The target is a Sigma-70-like protein from the Terrabacteria group.

Target sequence: MLDEAERRYRSGEILRLIAGDLGVSRQRLAERLRDRGVRLRGEQPSPEQVLEMCRRYEQGESLARVGAKVGFNASTVRTNLLRAGVALRDPHGRER

Starting nanobody, numbered sequentially along the chain: QVQLVESGGGVVQAGGSLRLSCAASGSIDSITFLAWYRQAPGNVRRLVAAINRRRGWTNYEDSVRGRFTISRDNAENTVSLQMNSLKPEDTAIYYCNVLNLRSRGGPYSESWGQGTQVTVSS

Folding the sequences together gives this model.
């Protein structure tokens, strides 16, 4: 099951399609592939994930910590916060 | 405190259209995001579409992209969801939601409407 999923992902198929065929969530499949050492391509966050990024960031979490919690790197978090209209803080913790 | 009142739900044939509306009242000046969620029988509530109250950002769940349009009217403090090309799988209770994000580590708040049923018959 995971061997075939990894083969399909490495061949270019998107996680959402593979996860749907396996009857598991995309997040669960991504977690399993990462555990196997598969480097995941950049997928766009869902709208619900973007709102979660906004909530966590406005409550004081860093871009990196938000990313670790939601499953995206800090640069993706930054891009989506800015697009969603959230003002970024100074990297040294000062309000911009 | 924000009060939310949904309207516009109903029964429609597949391929049809509906427009949901949500009126917000109360402490509305601090609203950051307005959104529509839906919950189908036996499933968890999931985001359908979201809009920033003051900025030009909208976002959609993949299954509705291109068919649904979220919009806002800040003068009337309403958010709407235009739903076109409806499918039976869009059948759900639709909920209006507002999210107030406070700066500088303040608590955020969230308010929900009571929901409006949308039923799409084949």
């Amino acid at each position: 099951m995971l061997d075939e999923a990894e083969r399909r992902y490495r061949s270019g198929e998107i996680l959402r399609l593979i996860a749907g065929d396996l009857g598991v969530s995309r997040q669960r499949l991504a977690e399993r592939l990462r555990d196997r050492g598969v480097r995941l391509r950049g997928e766009q966050p869902s709208p619900e994930q973007v709102l979660e990024m906004c909530r966590r960031y406005e409550q004081g979490e860093s871009l990196a910590r938000v990313g670790a919690k939601v499953g995206f790197n800090a640069s993706t978090v930054r891009t989506n916060l800015l697009r969603a209209g959230v003002a970024l803080r100074d990297p040294h913790g000062r309000e911009r | 405190q924000v009060q939310l009142v949904e309207s516009g739900g109903g029964v429609v044939q597949a391929g049809g259209s509906l427009r949901l509306s949500c009126a917000a009242s109360g402490s509305i000046d601090s609203i950051t995001f307005l959104a529509w969620y839906r919950q189908a029988p036996g499933n968890v509530r999931r985001l359908v579409a979201a809009i920033n109250r003051r900025r030009g950002w909208t976002n959609y769940e993949d299954s509705v992209r291109g068919r649904f349009t979220i919009s806002r009217d800040n003068a009337e403090n309403t958010v709407s969801l235009q739903m076109n090309s409806l499918k039976p799988e869009d059948t759900a209770i639709y909920y209006c939601n507002v999210l107030n994000l406070r700066s500088r580590g303040g608590p955020y708040s969230e308010s929900w409407g009571q929901g409006t049923q949308v039923t799409v018959s084949s």

All structures and binding effects described here were computed, and only experiments could confirm them.

The first step was N52T, in the binder's CDR2, where asparagine formed a hydrogen bond to the backbone of target A84. With this mutation, the binder was predicted to grip the target far less well, and the starting design remained the baseline. The variant could not be placed reliably on the target. Threonine is shorter and branches near the main chain, so its hydroxyl may have been unable to replace the amide's bond.

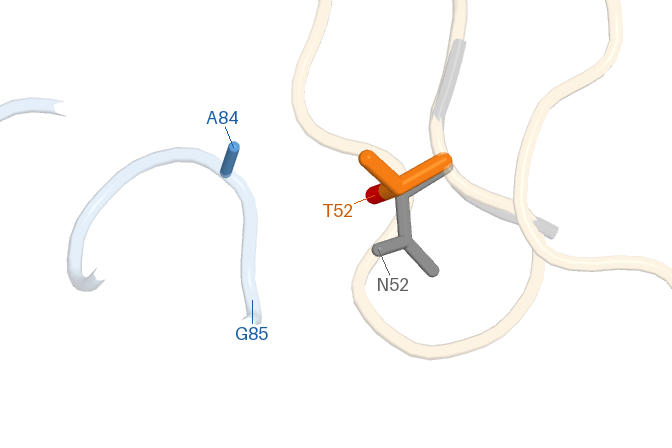
N52T overlaid on the earlier pose near target A84 and G85, with the old side chain gray, the new one orange and target residues blue. These views use one predicted model apiece and draw its polar contacts as dashes; the description keeps to bonds found in a majority of the models.

G105V added a side chain at a CDR3 position with no consistent target contact. Our model suggested that it left recognition of the target about the same, and it was not adopted. Valine made no lasting contact either, so the loop apparently had room for it but nothing to gain.

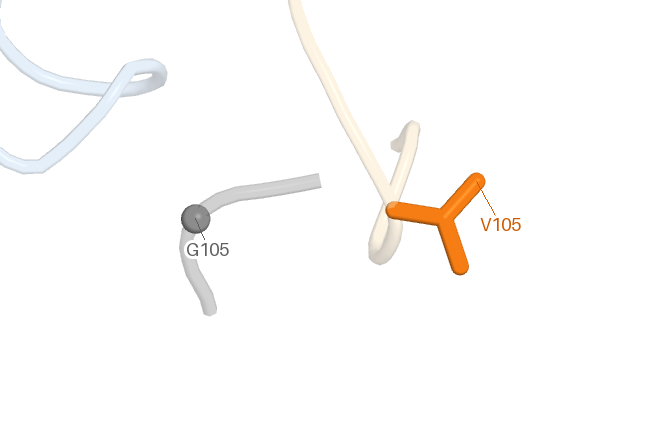
G105V, with the old binder overlaid on the new pose and no target residue near enough to show.

W57Y changed a CDR2 tryptophan that lay against target V50, L51, R83 and A84. The mutation was expected to weaken binding and was discarded. No dependable binding arrangement emerged. Tyrosine's ring differs in shape from tryptophan's and ends in a hydroxyl, which may have fitted this patch poorly.

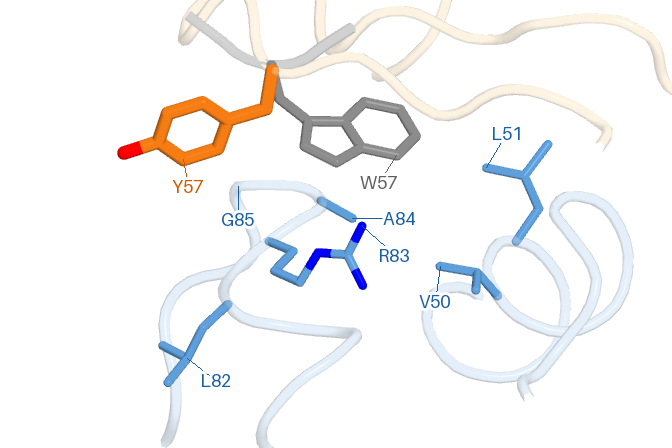
W57Y beside target V50, L51 and L82 through G85.

The next step combined W57E at the same patch with two CDR3 mutations: L99V, at a leucine touching target R55, and G105H, away from the target. Compared with the baseline, the set was predicted to reduce affinity greatly and was rejected. The variant's position on the target was uncertain. A carboxylate against a largely nonpolar surface could have been costly, as could the shorter side chain at 99, but the effects were not separable.

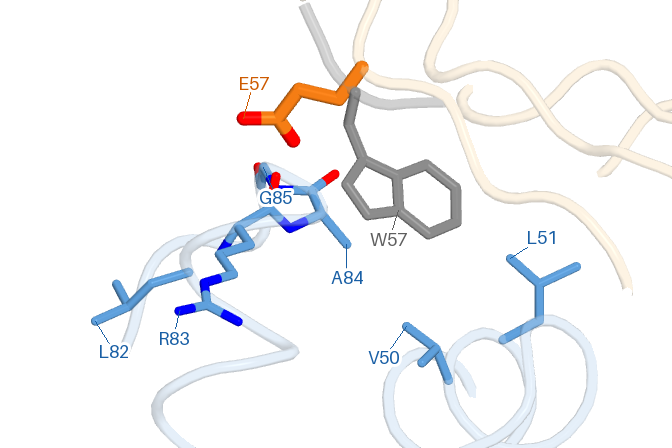
W57E overlaid on the earlier pose near target V50, L51 and L82 through G85.

N52L, R55L and R104Y were then made together. Binder N52 bonded to the backbone of target A84, binder R55 rested against target G85, and binder R104 had no regular partner. Against the baseline, predicted binding was much weaker, and none was kept. The model found no convincing complex. Leucine cannot supply the hydrogen bond at 52, although the other mutations may also have contributed.

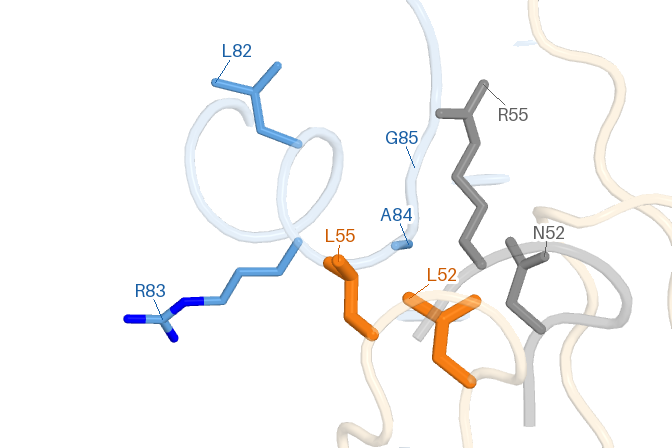
N52L and R55L near target L82, R83, A84 and G85.

L101H altered a CDR3 leucine that lay against C54, R55 and E58 on a target helix. With this mutation, the binder gripped the target better in the model, and it became the baseline. Histidine gave up the leucine's packing and formed a hydrogen bond to target E58, plausibly a better use of an acidic neighbor. Elsewhere, binder F33 gained contact with target V86, and binder A50 and L99 met target L51, while binder W57 lost touch with it.

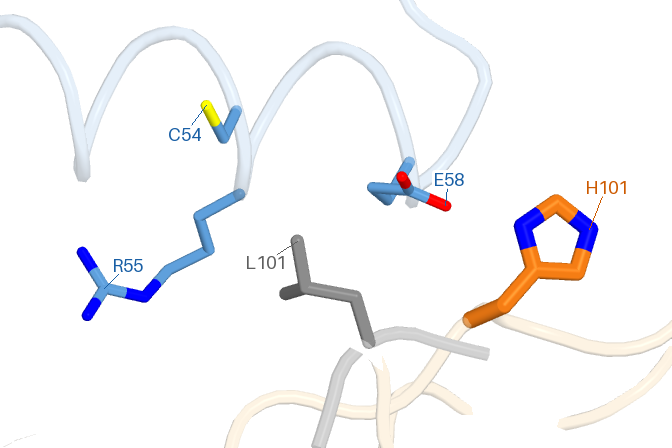
L101H beside target C54, R55 and E58.

The following step joined T32H and F33Q in CDR1 with E110Q in CDR3. Binder T32 touched target E58, binder F33 nestled among target L51, C54, A84 and V86, and binder E110 formed a salt bridge with target R55. Our model suggested that the combination severely hindered recognition, so it was dropped. It yielded no trustworthy placement. Putting a polar amide in a hydrophobic patch and neutralizing a salt-bridge partner were both plausible causes.

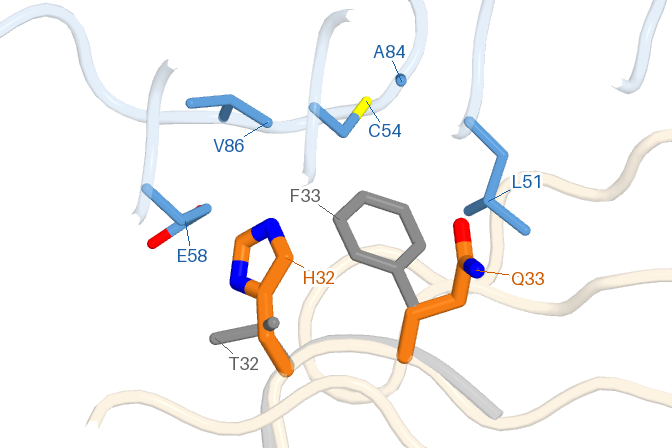
F33Q and T32H overlaid on the earlier pose near target L51, C54, E58, A84 and V86.

W57N, N100K and Y108H came next. In this baseline, binder W57 covered target V50 and A84, while in CDR3, N100 grazed target E58 and Y108 leaned on target Q59. The set was expected to improve binding, and all three mutations entered the baseline.

Binder N57 kept contact with target A84 and bonded to the backbone of target R83. Binder K100 used its own backbone to bond to target Q59, whereas H108 had no stable partner. Binder N52 added a hydrogen bond to the backbone of target G85, and binder S109 packed against and bonded to target R55, which lost its bond to binder Y37. The new polar contacts may explain the gain, but this step could not assign it to one mutation.

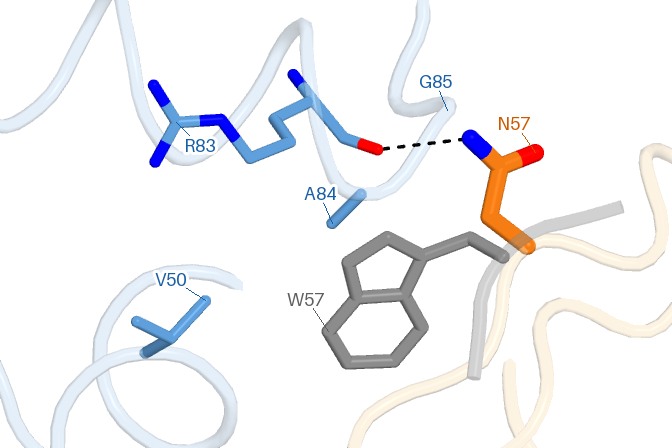
W57N beside target V50, R83, A84 and G85.

N57G removed the side chain that now touched target A84 and bonded to the backbone of target R83. Compared with the baseline, it was predicted to reduce affinity sharply and was not retained. The binder could no longer be positioned with confidence. Glycine offers neither side-chain packing nor an amide, and its flexibility may also have loosened CDR2.

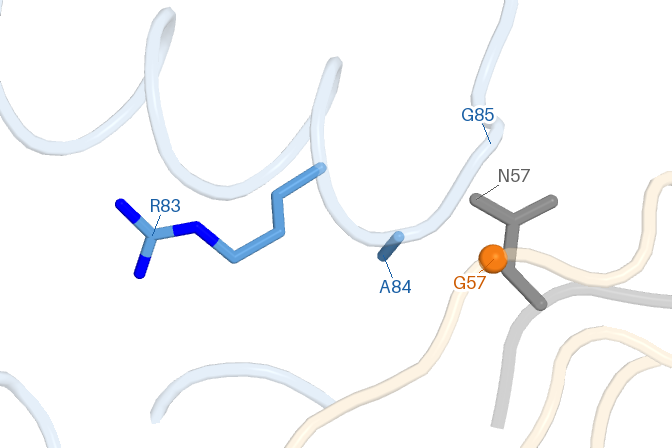
N57G beside target R83, A84 and G85.

E110Y replaced a CDR3 glutamate that by now only brushed target R55. Against the baseline, modelled binding was far weaker, and glutamate stayed. No reliable complex was obtained. So slight a contact does not explain the loss, though the negative charge may have complemented the arginine, or the bulky ring may have disturbed the loop.

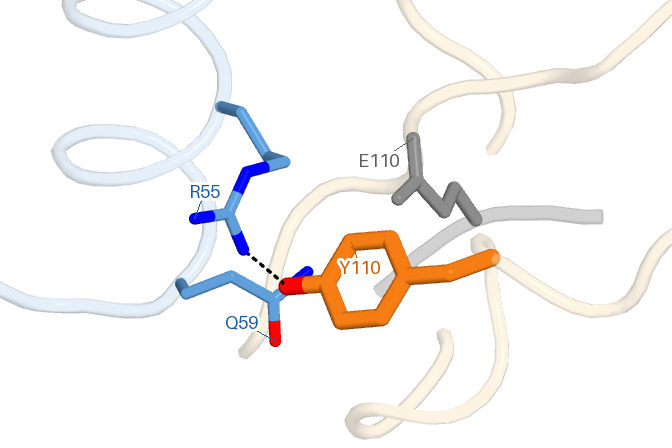
E110Y near target R55 and Q59.

I28T changed a CDR1 isoleucine that had no persistent contact with the target. With threonine there, the binder was predicted to grip the target better, and the mutation joined the baseline. Threonine also stayed clear of the target, so the contacts gave no explanation. An indirect effect on the shape of CDR1 was possible.

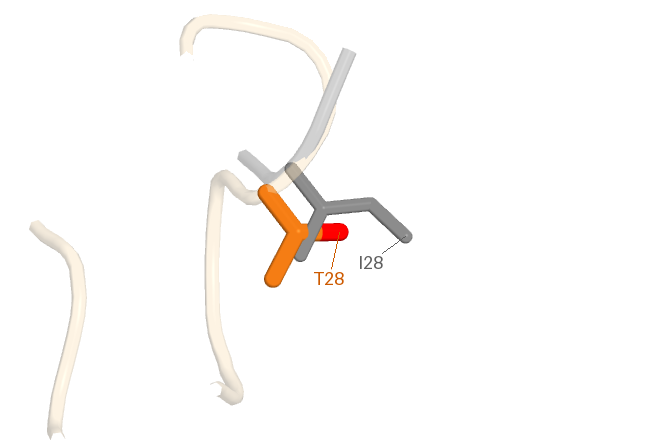
I28T, with no target residue near enough to show.

T32K, R54M and H101R were introduced together. Binder T32 touched target E58, binder R54 in CDR2 had no regular partner, and binder H101 now only skirted target E58, Q59 and E95. Our model suggested that the set hindered recognition, and the baseline stood. Binder K32 still lay against target E58 and R101 merely grazed it, so neither new positive charge produced a salt bridge. M54 remained out of contact. Binder Y37 lost target L51, and binder S109 lost both its packing and its bond with target R55, which may account for the decline.

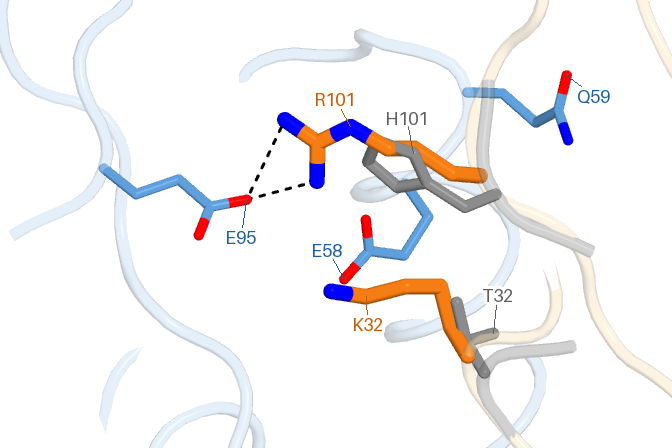
H101R and T32K near target E58, Q59 and E95.

L99F enlarged the CDR3 residue that lay against target L51 and R55. It was expected to weaken binding, and leucine was retained. Phenylalanine touched target R55 and Q59 but left L51. Binder T32 and Y37 gained hydrogen bonds to target E58 and R55, respectively, and binder F33 reached target E58. However, binder F33 lost target A84, binder Y37 lost target L51, and binder R102 lost its backbone bond to target E58. The ring seemed to shift the interface at the expense of its hydrophobic center.

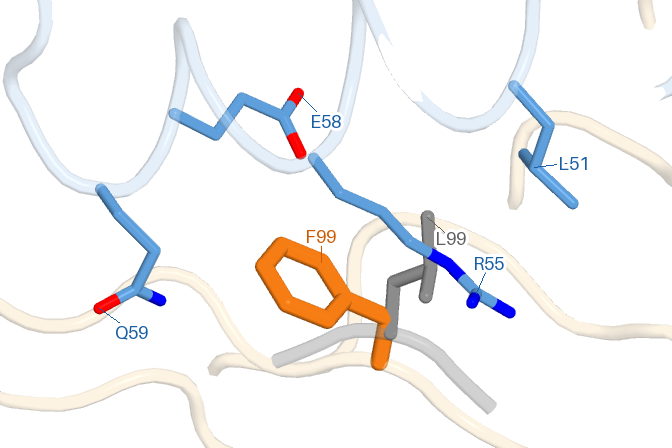
L99F among target L51, R55, E58 and Q59.

Another step combined N59S, at a CDR2 residue resting on target P47, with S103D and G106Y, at CDR3 positions that did not engage the target. Compared with the baseline, it was predicted to reduce affinity greatly and was set aside. Serine scarcely reached target P47, and neither CDR3 replacement found a partner. Binder L99 gained target C54, but binder Y37 lost target L51 and binder S109 lost its hold on target R55. Reduced packing at 59 or a reshaped CDR3 could have been responsible.

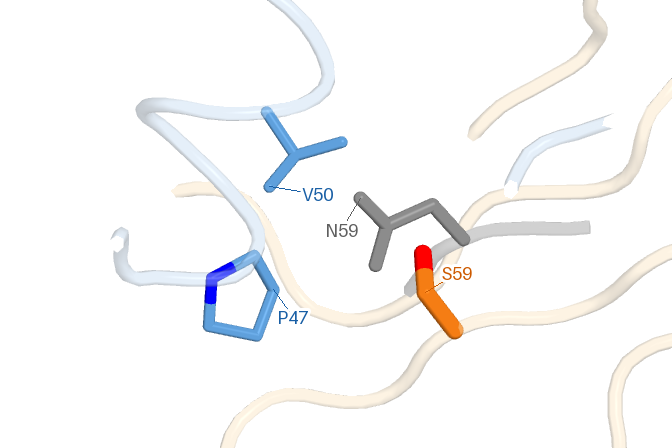
N59S near target P47 and V50.

A35E, N52E and G106N followed. Binder A35 in CDR1 lightly touched target L51, binder N52 bonded to the backbone at target A84 and G85, and binder G106 lay off the interface. Against the baseline, predicted binding was much weaker, and the set was discarded. Its placement on the target was unresolved. A charged glutamate side chain cannot donate hydrogen bonds as asparagine does, and another beside target L51 might have been costly to bury.

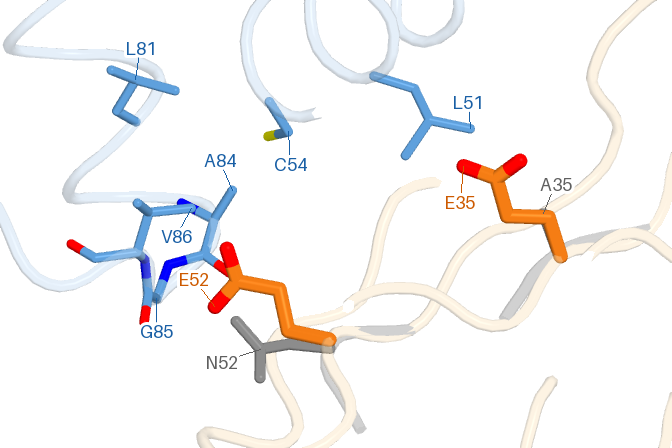
N52E and A35E overlaid on the earlier pose near target L51, C54, L81, A84, G85 and V86.

N52T, R54Y and N57Y all fell in CDR2. The binder's two asparagines bonded to the target backbone from R83 to G85, while its R54 made no lasting contact. With these mutations, the binder was predicted to grip the target far less well, and they were rejected. No credible complex emerged. This agreed with the earlier single mutations to threonine at 52 and tyrosine at 57, and left the effect of R54Y unknown.

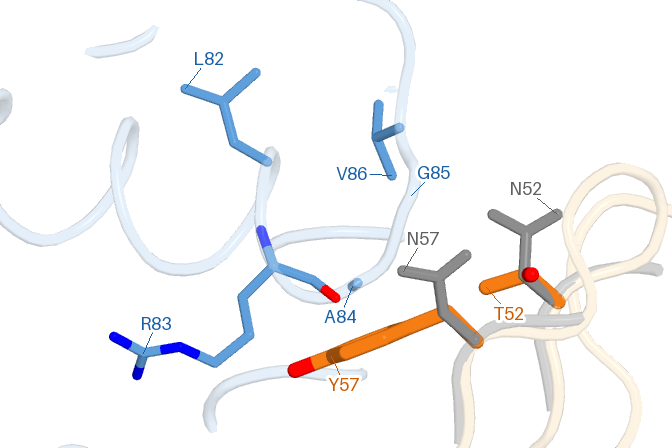
N57Y and N52T overlaid on the earlier pose near target L82 through V86.

N57W restored the original tryptophan in place of the asparagine that touched target A84 and bonded to the backbone of target R83. Our model suggested that recognition was essentially unaffected, and asparagine stayed in the baseline. Tryptophan spread across target V50, R83 and A84, and binder L99 gained target C54. Binder Y37 lost target L51, while binder N52 and S109 lost their bonds to target G85 and R55, respectively. Broader packing apparently offset the lost contacts. The tie also suggested that the earlier three-mutation gain owed more to N100K, Y108H or both than to W57N.

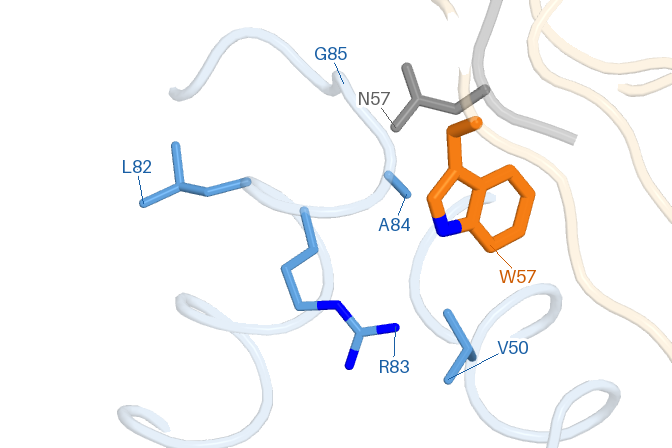
N57W beside target V50 and L82 through G85.

F33P, R102Y and G105S were then combined. Binder F33 occupied the patch formed by target L51, C54, A84 and V86, binder R102 shared a backbone-to-backbone hydrogen bond with target E58, and binder G105 had no partner. The set was expected to weaken binding severely and was not kept. The model could not settle on a bound arrangement. Proline removed the aromatic ring and constrained CDR1, making it a likely contributor, though it was never tested alone.

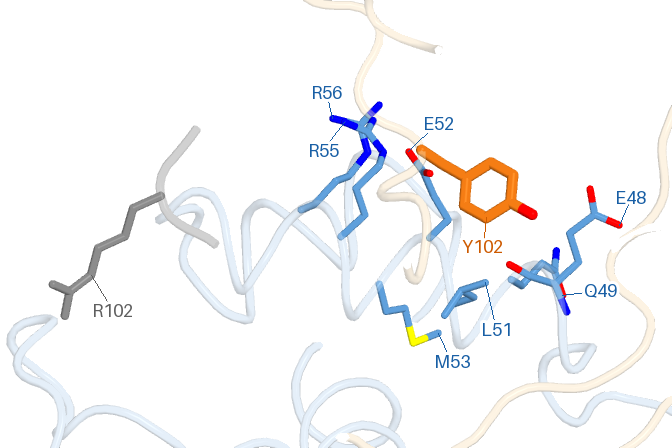
R102Y overlaid on the earlier pose, with target E48, Q49, L51 through M53, R55 and R56 shown.

The best design overall carried I28T, W57N, N100K, L101H and Y108H. It was predicted to bind far better than the starting nanobody, with moderate confidence in the modelled interface.

Final sequence: QVQLVESGGGVVQAGGSLRLSCAASGSTDSITFLAWYRQAPGNVRRLVAAINRRRGNTNYEDSVRGRFTISRDNAENTVSLQMNSLKPEDTAIYYCNVLKHRSRGGPHSESWGQGTQVTVSS

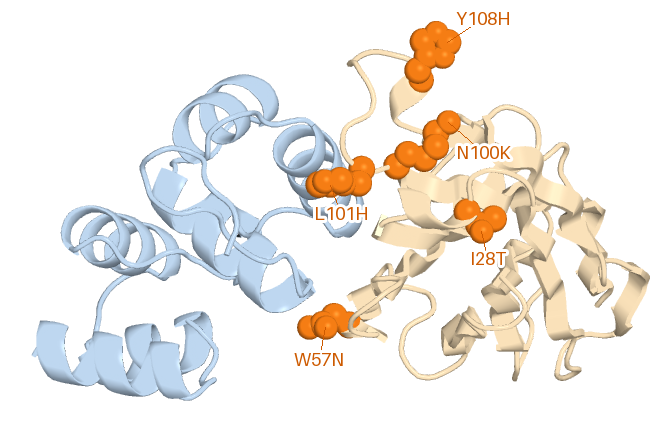
The final complex, with the target pale blue, the binder pale orange and side chains that differ from the start as orange spheres.

The predictions favor a binder that covers the target's hydrophobic patch at L51, C54, A84 and V86 with phenylalanine at 33, supported around target L51 by binder Y37, L47, A50 and L99. Leucine suits position 99 better than phenylalanine. At one edge, binder L47 and N59 rest on target P47, and the backbone of L47 bonds to target E48.

The target backbone from R83 to G85 appears to want precisely placed hydrogen bonds. Asparagine is favored at binder position 52, while position 57 accepts either asparagine for bonding or tryptophan for packing. Along the target helix bearing R55, E58 and Q59, the model favors histidine over leucine at binder 101, backbone bonds from binder 100 and 102, serine at 109 and glutamate at 110. Threonine at 28 is also favored, for reasons the contacts do not reveal.

The predictions argue against threonine at binder position 52, glycine or tyrosine at 57, and tyrosine at 110. Replacing binder F33, or placing acidic side chains against the hydrophobic patch, also looks unfavorable, although that evidence comes only from combined mutations.